# Tuning a minibinder against a plant prolyl isomerase

The target is a peptidyl-prolyl cis-trans isomerase from Mesangiospermae.

Target sequence: MGKDSKAKDSGAKGKGKQAAGGSEDGASKGKGKGGKGDGLGTCTYVKARHILCEKQSKINEAYKKLQEGWLDSGDKVPPAEFAKVAAAYSECPSGKKGGDLGWFPRGKMAGPFQEVAFNTPVGVTSAPFKSTHGYHIILSEGRKN

Starting binder sequence: SRQEEFQEAYFLYTNHLDRLKRERGTREEYEDFLRFMRKIRRKAREYGISLELRRKIQELIEEIERVIRQ

Structure prediction before any mutation:
Amino acid sequence: MGKDSKAKDSGAKGKGKQAAGGSEDGASKGKGKGGKGDGLGTCTYVKARHILCEKQSKINEAYKKLQEGWLDSGDKVPPAEFAKVAAAYSECPSGKKGGDLGWFPRGKMAGPFQEVAFNTPVGVTSAPFKSTHGYHIILSEGRKN
Amino acid sequence: SRQEEFQEAYFLYTNHLDRLKRERGTREEYEDFLRFMRKIRRKAREYGISLELRRKIQELIEEIERVIRQ
């Protein structure tokens, strides 16, 4: 009885489609704490939640819930509401904890997950993006050195 | 590259194990984690991830299994 099928992310062609930076990669700019509070300087640690789904259709359903509830109106997704969507849709073990990954440090190598996590401003929910592990949505909850 | 993404995953999920230990994770949480990591191991083999990294992933799986057996 083999393991049940798996979605394949066979769309991982070799282009720099890393969705690195995920949401918007043009803003990051070593601007420490400005007066505005959303400066995207470099940081050593982030706190984030995520949703991971093997199939693109499933991550798109999760994203649609976030769009209908918040993002389409220009609102930020409250962490508690993101957590509910993560609990319902995420296939990662963190889904049982609302997708919460806690604080984690910047690693030595930049994969798409790290790029989005470290380039998403606090309070912002990323668009879906692909990694070798499937499809993700990230909510940034904090940044520090 | 796929090798780098699996290295990143290993790091993140090693941190997740540490968190579950600190927060006294439930048996169900550990069992779900184990099933997920076994899927990661299978994909690592399918993608030809280095033997060195695949051994690290296996060690993480064995540590989760040890915790479940407590």
């Amino acid at each position: 009885m083999g393991k049940d099928s798996k979605a394949k992310d066979s769309g991982a062609k070799g282009k720099g489609k890393q969705a690195a930076g995920g949401s918007e990669d043009g803003a990051s700019k070593g601007k420490g704490k400005g007066g505005k509070g959303d400066g995207l300087g470099t940081c050593t640690y982030v706190k984030a939640r995520h949703i991971l789904c093997e199939k693109q259709s499933k991550i798109n359903e999760a994203y649609k819930k976030l769009q209908e509830g918040w993002l389409d109106s220009g609102d930020k997704v409250p962490p508690a509401e993101f957590a509910k969507v993560a609990a319902a849709y995420s296939e990662c073990p963190s889904g049982k904890k609302g997708g919460d990954l806690g604080w984690f440090p910047r690693g030595k190598m930049a994969g798409p997950f790290q790029e989005v996590a470290f380039n998403t401003p606090v309070g912002v929910t990323s668009a879906p993006f692909k990694s070798t592990h499937g499809y993700h949505i990230i909510l940034s909850e904090g940044r520090k050195n | 590259s796929r090798q780098e993404e699996f290295q990143e995953a290993y790091f993140l999920y090693t941190n997740h194990l540490d968190r579950l230990k600190r927060e006294r994770g439930t048996r169900e949480e550990y069992e779900d984690f184990l099933r997920f990591m076994r899927k990661i191991r299978r994909k690592a083999r399918e993608y030809g991830i280095s033997l060195e990294l695949r051994r690290k992933i296996q060690e993480l799986i064995e540590e989760i299994e040890r915790v479940i057996r407590q």

Nothing here comes from an experiment: all structures and effects on binding are computed predictions.

## Variant 1

What does the binder replacement p.Glu4Gly do to the predicted strength of the complex? It strengthens it greatly. In helix 1, Glu4 lies against target Met109, which glycine hardly reaches, and binder Phe11 now meets target Phe104. Removing a charge beside a hydrophobic residue may let the helix settle better. This variant becomes the running best.

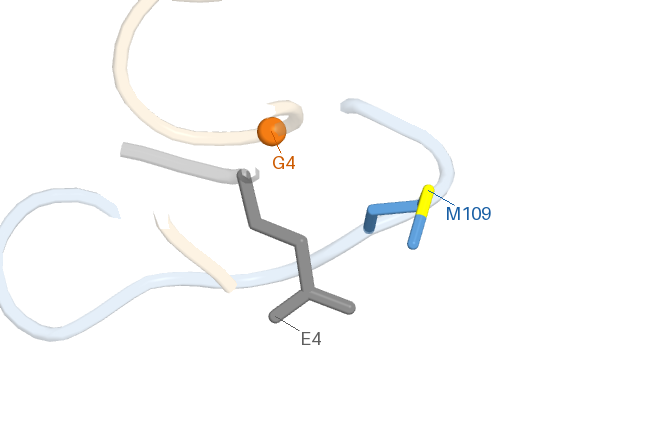
The p.Glu4Gly replacement beside target Met109, with the old side chain gray, the new one orange and target residues blue. Dashes in these pictures mark polar contacts in a single prediction; a bond that most other predictions lack is treated as absent in the text.

## Variant 2

If p.Glu29Tyr, p.Ile40Asn and p.Tyr47Asn were adopted, would they be worth keeping? No, predicted binding declines sharply. In helix 2, position 29 trades its salt bridge with target Lys97 for packing against Lys96 and Lys97. Asn47 loses most of tyrosine's contact with target Thr132, while position 40 only grazes target His133 either way. The damage cannot be assigned to one replacement.

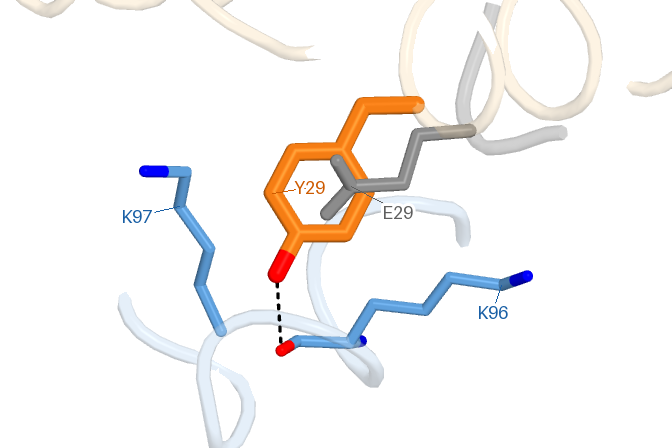
The p.Glu29Tyr replacement beside target Lys96 and Lys97.

## Variant 3

Do p.Phe33Leu and p.Glu59Arg give better affinity than the running best has? Yes, predicted affinity improves. Leu33 keeps phenylalanine's contact with target Pro93, and binder Ile40 now rests on target His133, so the smaller side chain may seat helix 2 better. Position 59, in helix 3, has no lasting target contact before or after. Neither replacement is tested alone, and both carry forward.

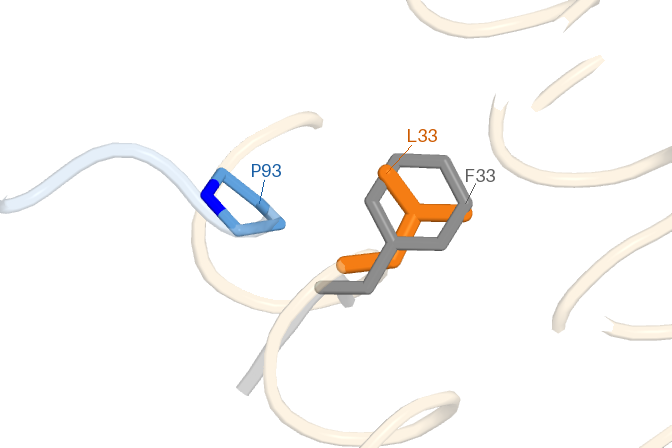
The p.Phe33Leu replacement beside target Pro93.

## Variant 4

What do p.Arg19Lys and p.Glu28Gln do to the modelled complex? They weaken it greatly. Lys19 preserves the salt bridge to target Asp100 but lacks arginine's packing against target Lys97. Gln28 scarcely reaches target Lys96, where glutamate makes contact. Arginine's reach and glutamate's negative charge may suit this charged patch better than their close relatives do.

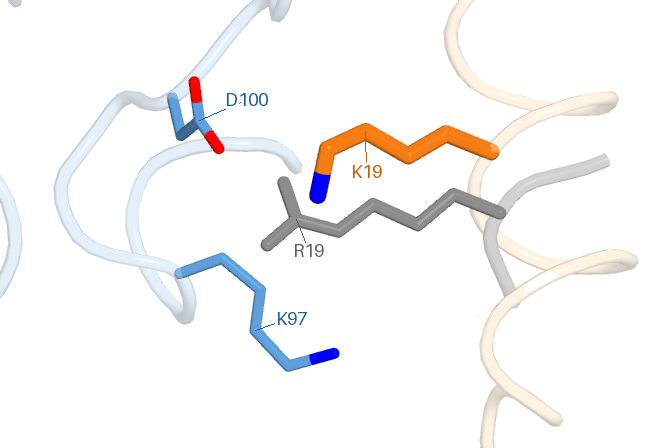
The p.Arg19Lys replacement beside target Lys97 and Asp100.

## Variant 5

Would p.Arg2Asn, p.Glu8Phe and p.Ile40Asn be worth keeping? No, predicted binding declines. Asn2 sits closer to target Thr132 than arginine does, and Phe8 turns glutamate's marginal contacts into packing against target Phe104 and Phe113. However, Asn40 largely lets go of target His133, and binder Phe6 leaves Thr132. These losses may outweigh the new aromatic contacts.

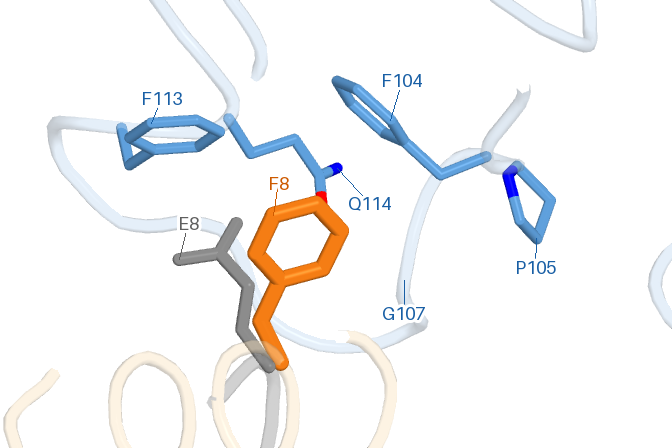
The p.Glu8Phe replacement near target Phe104, Phe113 and Gln114, with the old binder laid onto the new pose.

## Variant 6

Do p.Phe6Arg, p.Leu12Phe and p.Phe36Tyr improve on the running best's affinity? No, predicted affinity is far poorer. Leu12 contacts target Phe104 and Phe113, whereas Phe12 spreads across a wider patch including His50, Leu101 and Met109. Yet Arg6 abandons target Thr132 and His133, Tyr36 keeps target Pro93 but loses Leu52 and Cys92, and binder Glu5 loses its hydrogen bonds to Thr132. Extra packing in one place apparently cannot repay losses elsewhere.

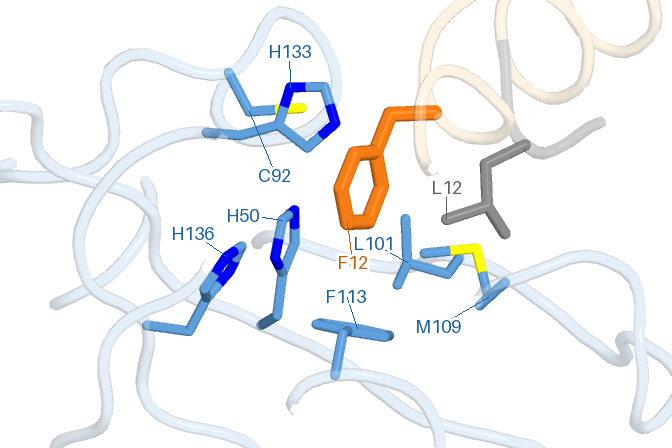
The p.Leu12Phe replacement among target His50, Leu101, Met109, Phe113, His133 and His136.

## Variant 7

What does p.Glu29Tyr alone do to the strength of the complex? It is predicted to weaken it. The salt bridge to target Lys97 gives way to contacts with Pro93, Ser94 and Lys97, plus a hydrogen bond to the Ser94 backbone. The binder shifts and its His16 loses Pro93 and Ser94, suggesting that the bulky ring competes for an occupied surface.

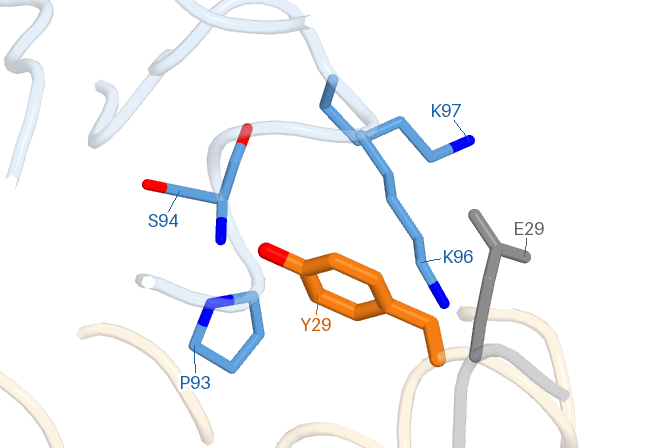
The p.Glu29Tyr replacement beside target Pro93, Ser94, Lys96 and Lys97.

## Variant 8

If p.Arg2Tyr and p.Glu5His were adopted, would binding benefit? No, it is expected to decline. Tyr2 firms up arginine's faint contact with target Thr132. His5 retains glutamate's packing and its bond to the Thr132 backbone, but loses the hydrogen bond to that residue's side chain. Binder Leu12 also leaves target Phe104, so helix 1 may fit less well.

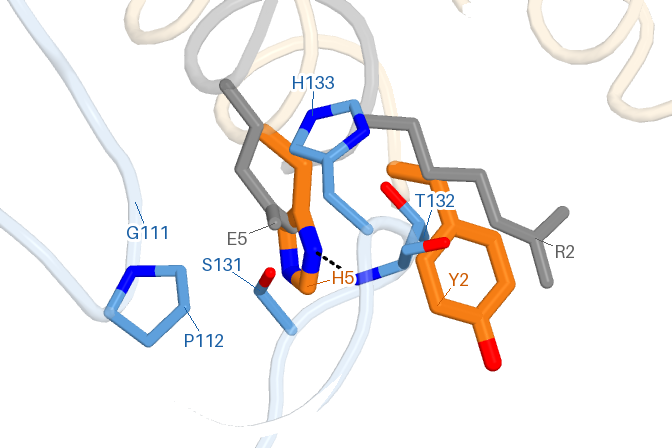
The p.Glu5His and p.Arg2Tyr replacements near target Pro112, Thr132 and His133.

## Variant 9

Does p.Glu5His by itself give better affinity than the running best has? No, computed affinity is much poorer. Here His5 keeps glutamate's hydrogen bonds to target Thr132 and His133 and adds contact with Ser131, although binder Phe6 loses Thr132. The contacts do not explain so large a drop; glutamate's charge or shape may matter. The milder loss in variant 8 suggests that Tyr2 partly compensates.

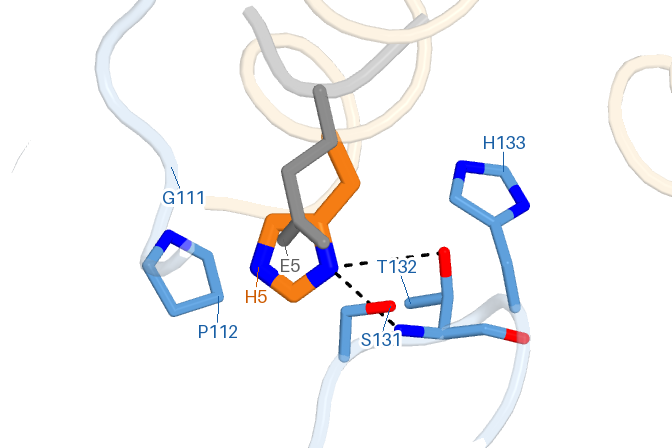
The p.Glu5His replacement near target Pro112, Ser131, Thr132 and His133.

## Variant 10

What do p.Glu5Leu, p.Glu29Pro and p.Phe36Arg do to predicted binding? They weaken it severely. The binder cannot be placed reliably, so its new contacts are unknown. Chemically, leucine cannot reproduce Glu5's side-chain hydrogen bonds to target Thr132, proline strains helices and cannot pair with target Lys97, and arginine brings charge to the nonpolar target patch of Leu52, Cys92 and Pro93.

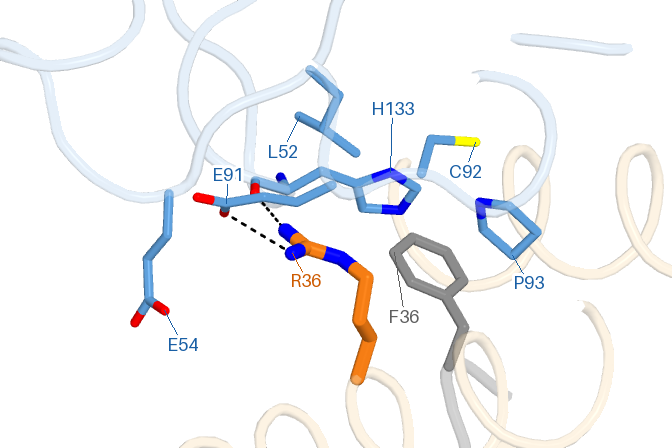
The p.Phe36Arg replacement with target Leu52, Cys92 and Pro93.

## Variant 11

Would p.Glu5Pro and p.Phe36Glu be worth adopting? No, modelled binding falls steeply. Pro5 still touches target Thr132 but makes none of glutamate's hydrogen bonds, and Glu36 holds target Pro93 while losing Leu52 and Cys92. The binder moves, and its Phe6 leaves target Thr132 and His133. Both replacements look mismatched: one removes a polar group from a bonding site, and the other adds charge to a hydrophobic one.

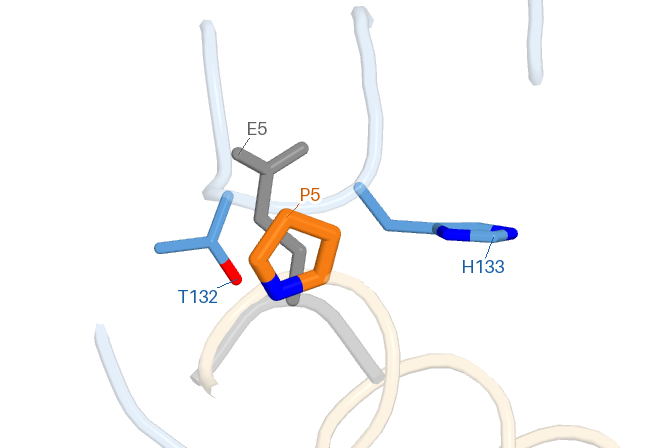
The p.Glu5Pro replacement near target Thr132 and His133, with the old binder laid onto the new pose.

## Variant 12

Do p.Phe6Asn, p.Phe36Arg and p.Ile40Arg raise affinity above the running best's? No, predicted affinity is far lower, and no trustworthy arrangement of the complex emerges. The original hydrophobic side chains together cover target Leu52, Cys92, Pro93, Thr132 and His133. Making all three polar or charged plausibly removes much of the reward for burying that surface.

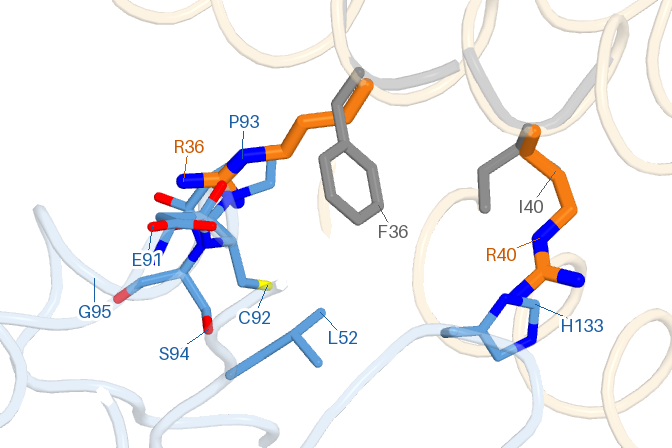
The p.Phe36Arg and p.Ile40Arg replacements near target Leu52, Cys92, Pro93 and His133, with the variant laid onto the earlier design's pose.

## Variant 13

What do p.Gly4Arg, p.Glu8Ser and p.Asp32Tyr do to the predicted strength of the complex? Nothing notable. Arg4 reaches target Ala110, and Ser8 bonds to the backbones of target Lys108 and Ala110, where the old residues only brush the surface. Tyr32 swaps a salt bridge with target Lys96 for contacts with Glu91, Pro93 and Lys96. Binder Phe11 and Leu12 both lose target Phe104, so gains and losses may cancel. The running best stands.

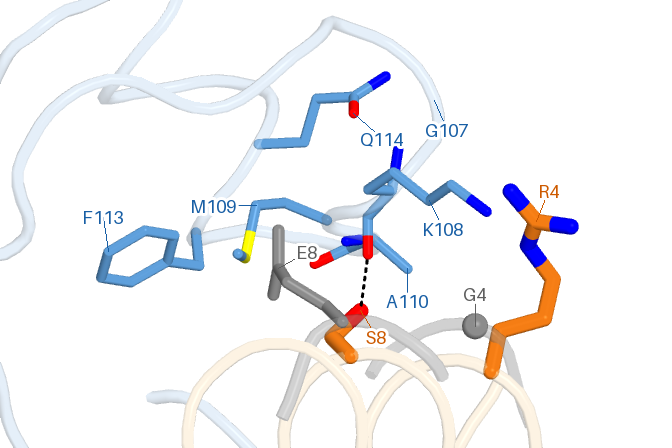
The p.Glu8Ser and p.Gly4Arg replacements near target Lys108, Met109 and Ala110.

## Variant 14

Would p.Tyr13Phe and p.Glu29Asp be worth keeping? Not especially; predicted binding barely changes, and neither is retained. Phe13 keeps target Cys92 and adds Pro93, suggesting that tyrosine's hydroxyl is dispensable. The shorter Asp29 loses the salt bridge to target Lys97, a cost that is either small or offset here.

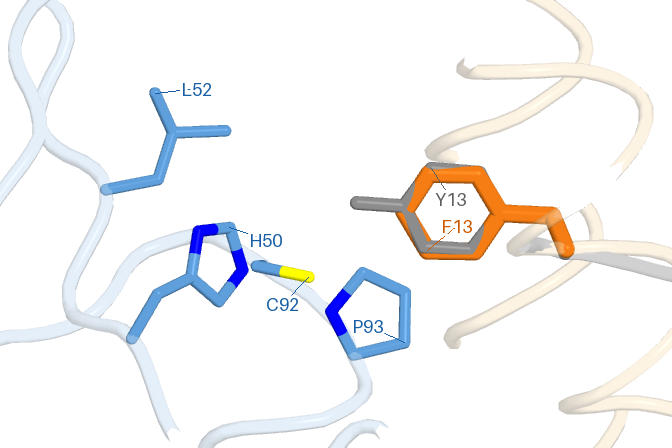
The p.Tyr13Phe replacement near target His50, Leu52, Cys92 and Pro93.

## Variant 15

Do p.Gln3Ile and p.Leu20Asp give better affinity than the running best has? No, predicted affinity is about equal, so both are set aside. Ile3 lies against target Met109 just as glutamine does. Asp20 turns leucine's glancing contact with target Lys97 into a salt bridge, but binder Glu29 loses its own. The lysine seems simply to change partners.

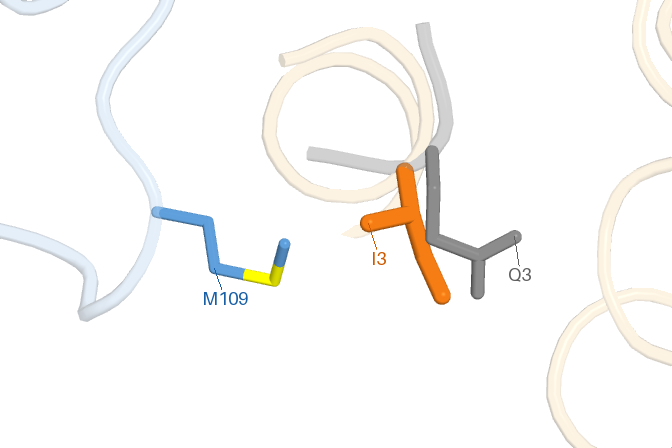
The p.Gln3Ile replacement beside target Met109.

## Variant 16

What do p.Arg2Tyr, p.Glu8Met and p.Tyr13Met do to the modelled complex? They strengthen it. Tyr2 settles against target Thr132, which arginine only skims. Met8 replaces glutamate's slight contacts with packing against target Phe104, Phe113 and Gln114, and Met13 extends tyrosine's contact with target Cys92 to Pro93. Flexible, nonpolar methionines plausibly mould to these surfaces, though the credit belongs to the group. All three enter the running best.

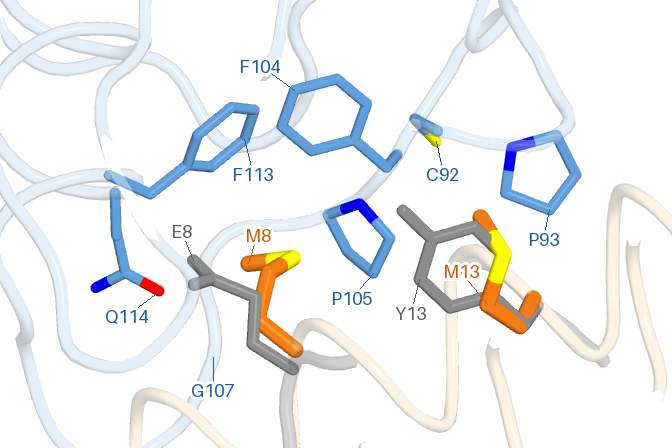
The p.Glu8Met and p.Tyr13Met replacements near target Cys92, Pro93, Phe104, Phe113 and Gln114.

## Variant 17

If p.His16Leu and p.Leu17Phe were adopted, would they earn their place? Not especially; expected binding hardly moves, and the running best is unchanged. Leu16 keeps histidine's contact with target Pro93 but drops Ser94, which therefore seems inessential here. Neither leucine nor phenylalanine at binder position 17 consistently reaches the target.

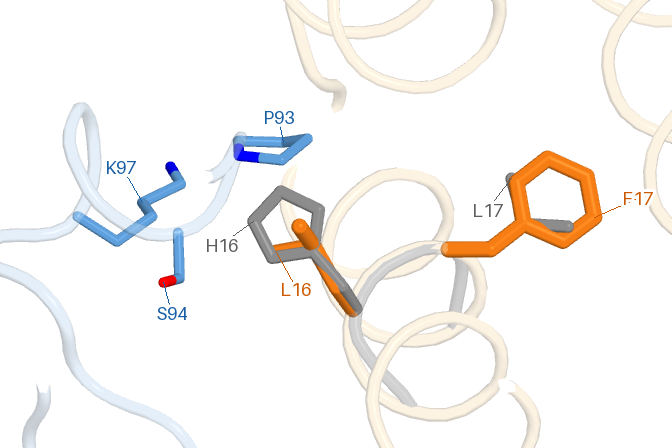
The p.His16Leu and p.Leu17Phe replacements with target Pro93, Ser94 and Lys97, with the old binder laid onto the new pose.

## Variant 18

Do p.Ser1Asn, p.Glu5Phe and p.Arg19Met improve on the running best's affinity? No, predicted affinity is far poorer. The binder's first residue moves its backbone hydrogen bond from target Ala110 to Thr132. Phe5 contacts target Thr132 and His133 without glutamate's hydrogen bonds, and Met19 keeps target Lys97 but cannot form the salt bridge to Asp100. The binder changes position, perhaps because these polar links help align it.

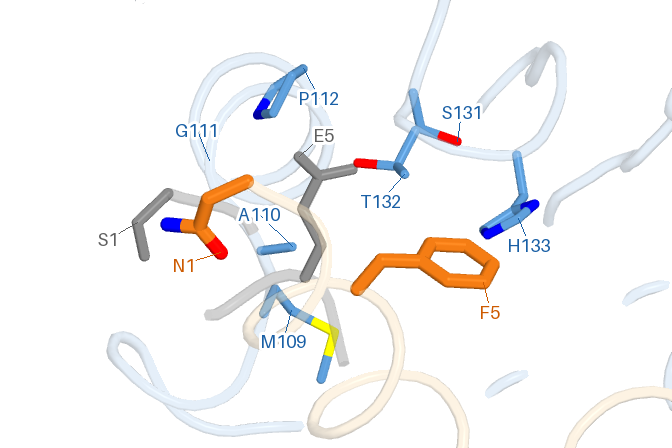
The p.Glu5Phe and p.Ser1Asn replacements near target Ala110, Pro112, Thr132 and His133.

## The resulting design

Variant 16 is the best overall, with far better predicted binding than the start and a confidently modelled interface. It carries p.Arg2Tyr, p.Glu4Gly, p.Glu8Met, p.Tyr13Met, p.Phe33Leu and p.Glu59Arg.

Final sequence: SYQGEFQMAYFLMTNHLDRLKRERGTREEYEDLLRFMRKIRRKAREYGISLELRRKIQRLIEEIERVIRQ

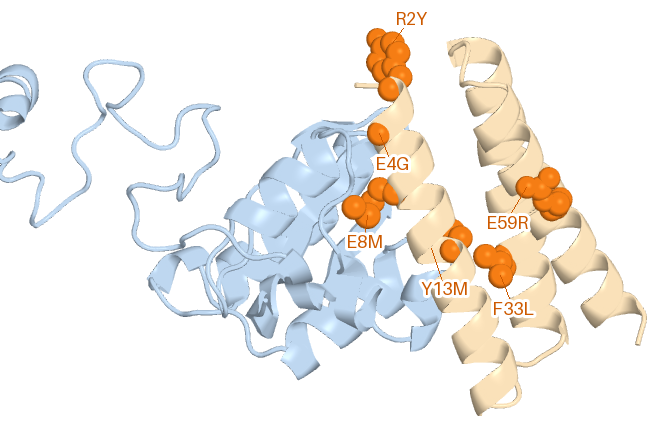
The whole final complex, with the target pale blue, the binder pale orange and side chains that differ from the start as orange spheres.

## What this target wants

The predictions favor a hydrophobic binder face framed by polar contacts. Binder Met8, Phe11 and Leu12 cover the target surface around Phe104 and Phe113. Binder Met13, Leu33 and Phe36 gather around target Pro93, while binder Phe6 and Ile40 meet target His133. Near the binder's N terminus, the predictions favor glycine over glutamate at position 4, along with Tyr2 and a hydrogen-bonding Glu5 against target Thr132. At the charged edge, they favor binder Arg19 opposite target Asp100 and acidic side chains near target Lys96 and Lys97.

They argue against replacing binder Glu5, putting tyrosine at position 29, or making positions 6, 36 and 40 more polar, although that last lesson rests on combined replacements. Added contacts alone do not ensure better predicted binding, especially when they displace existing ones.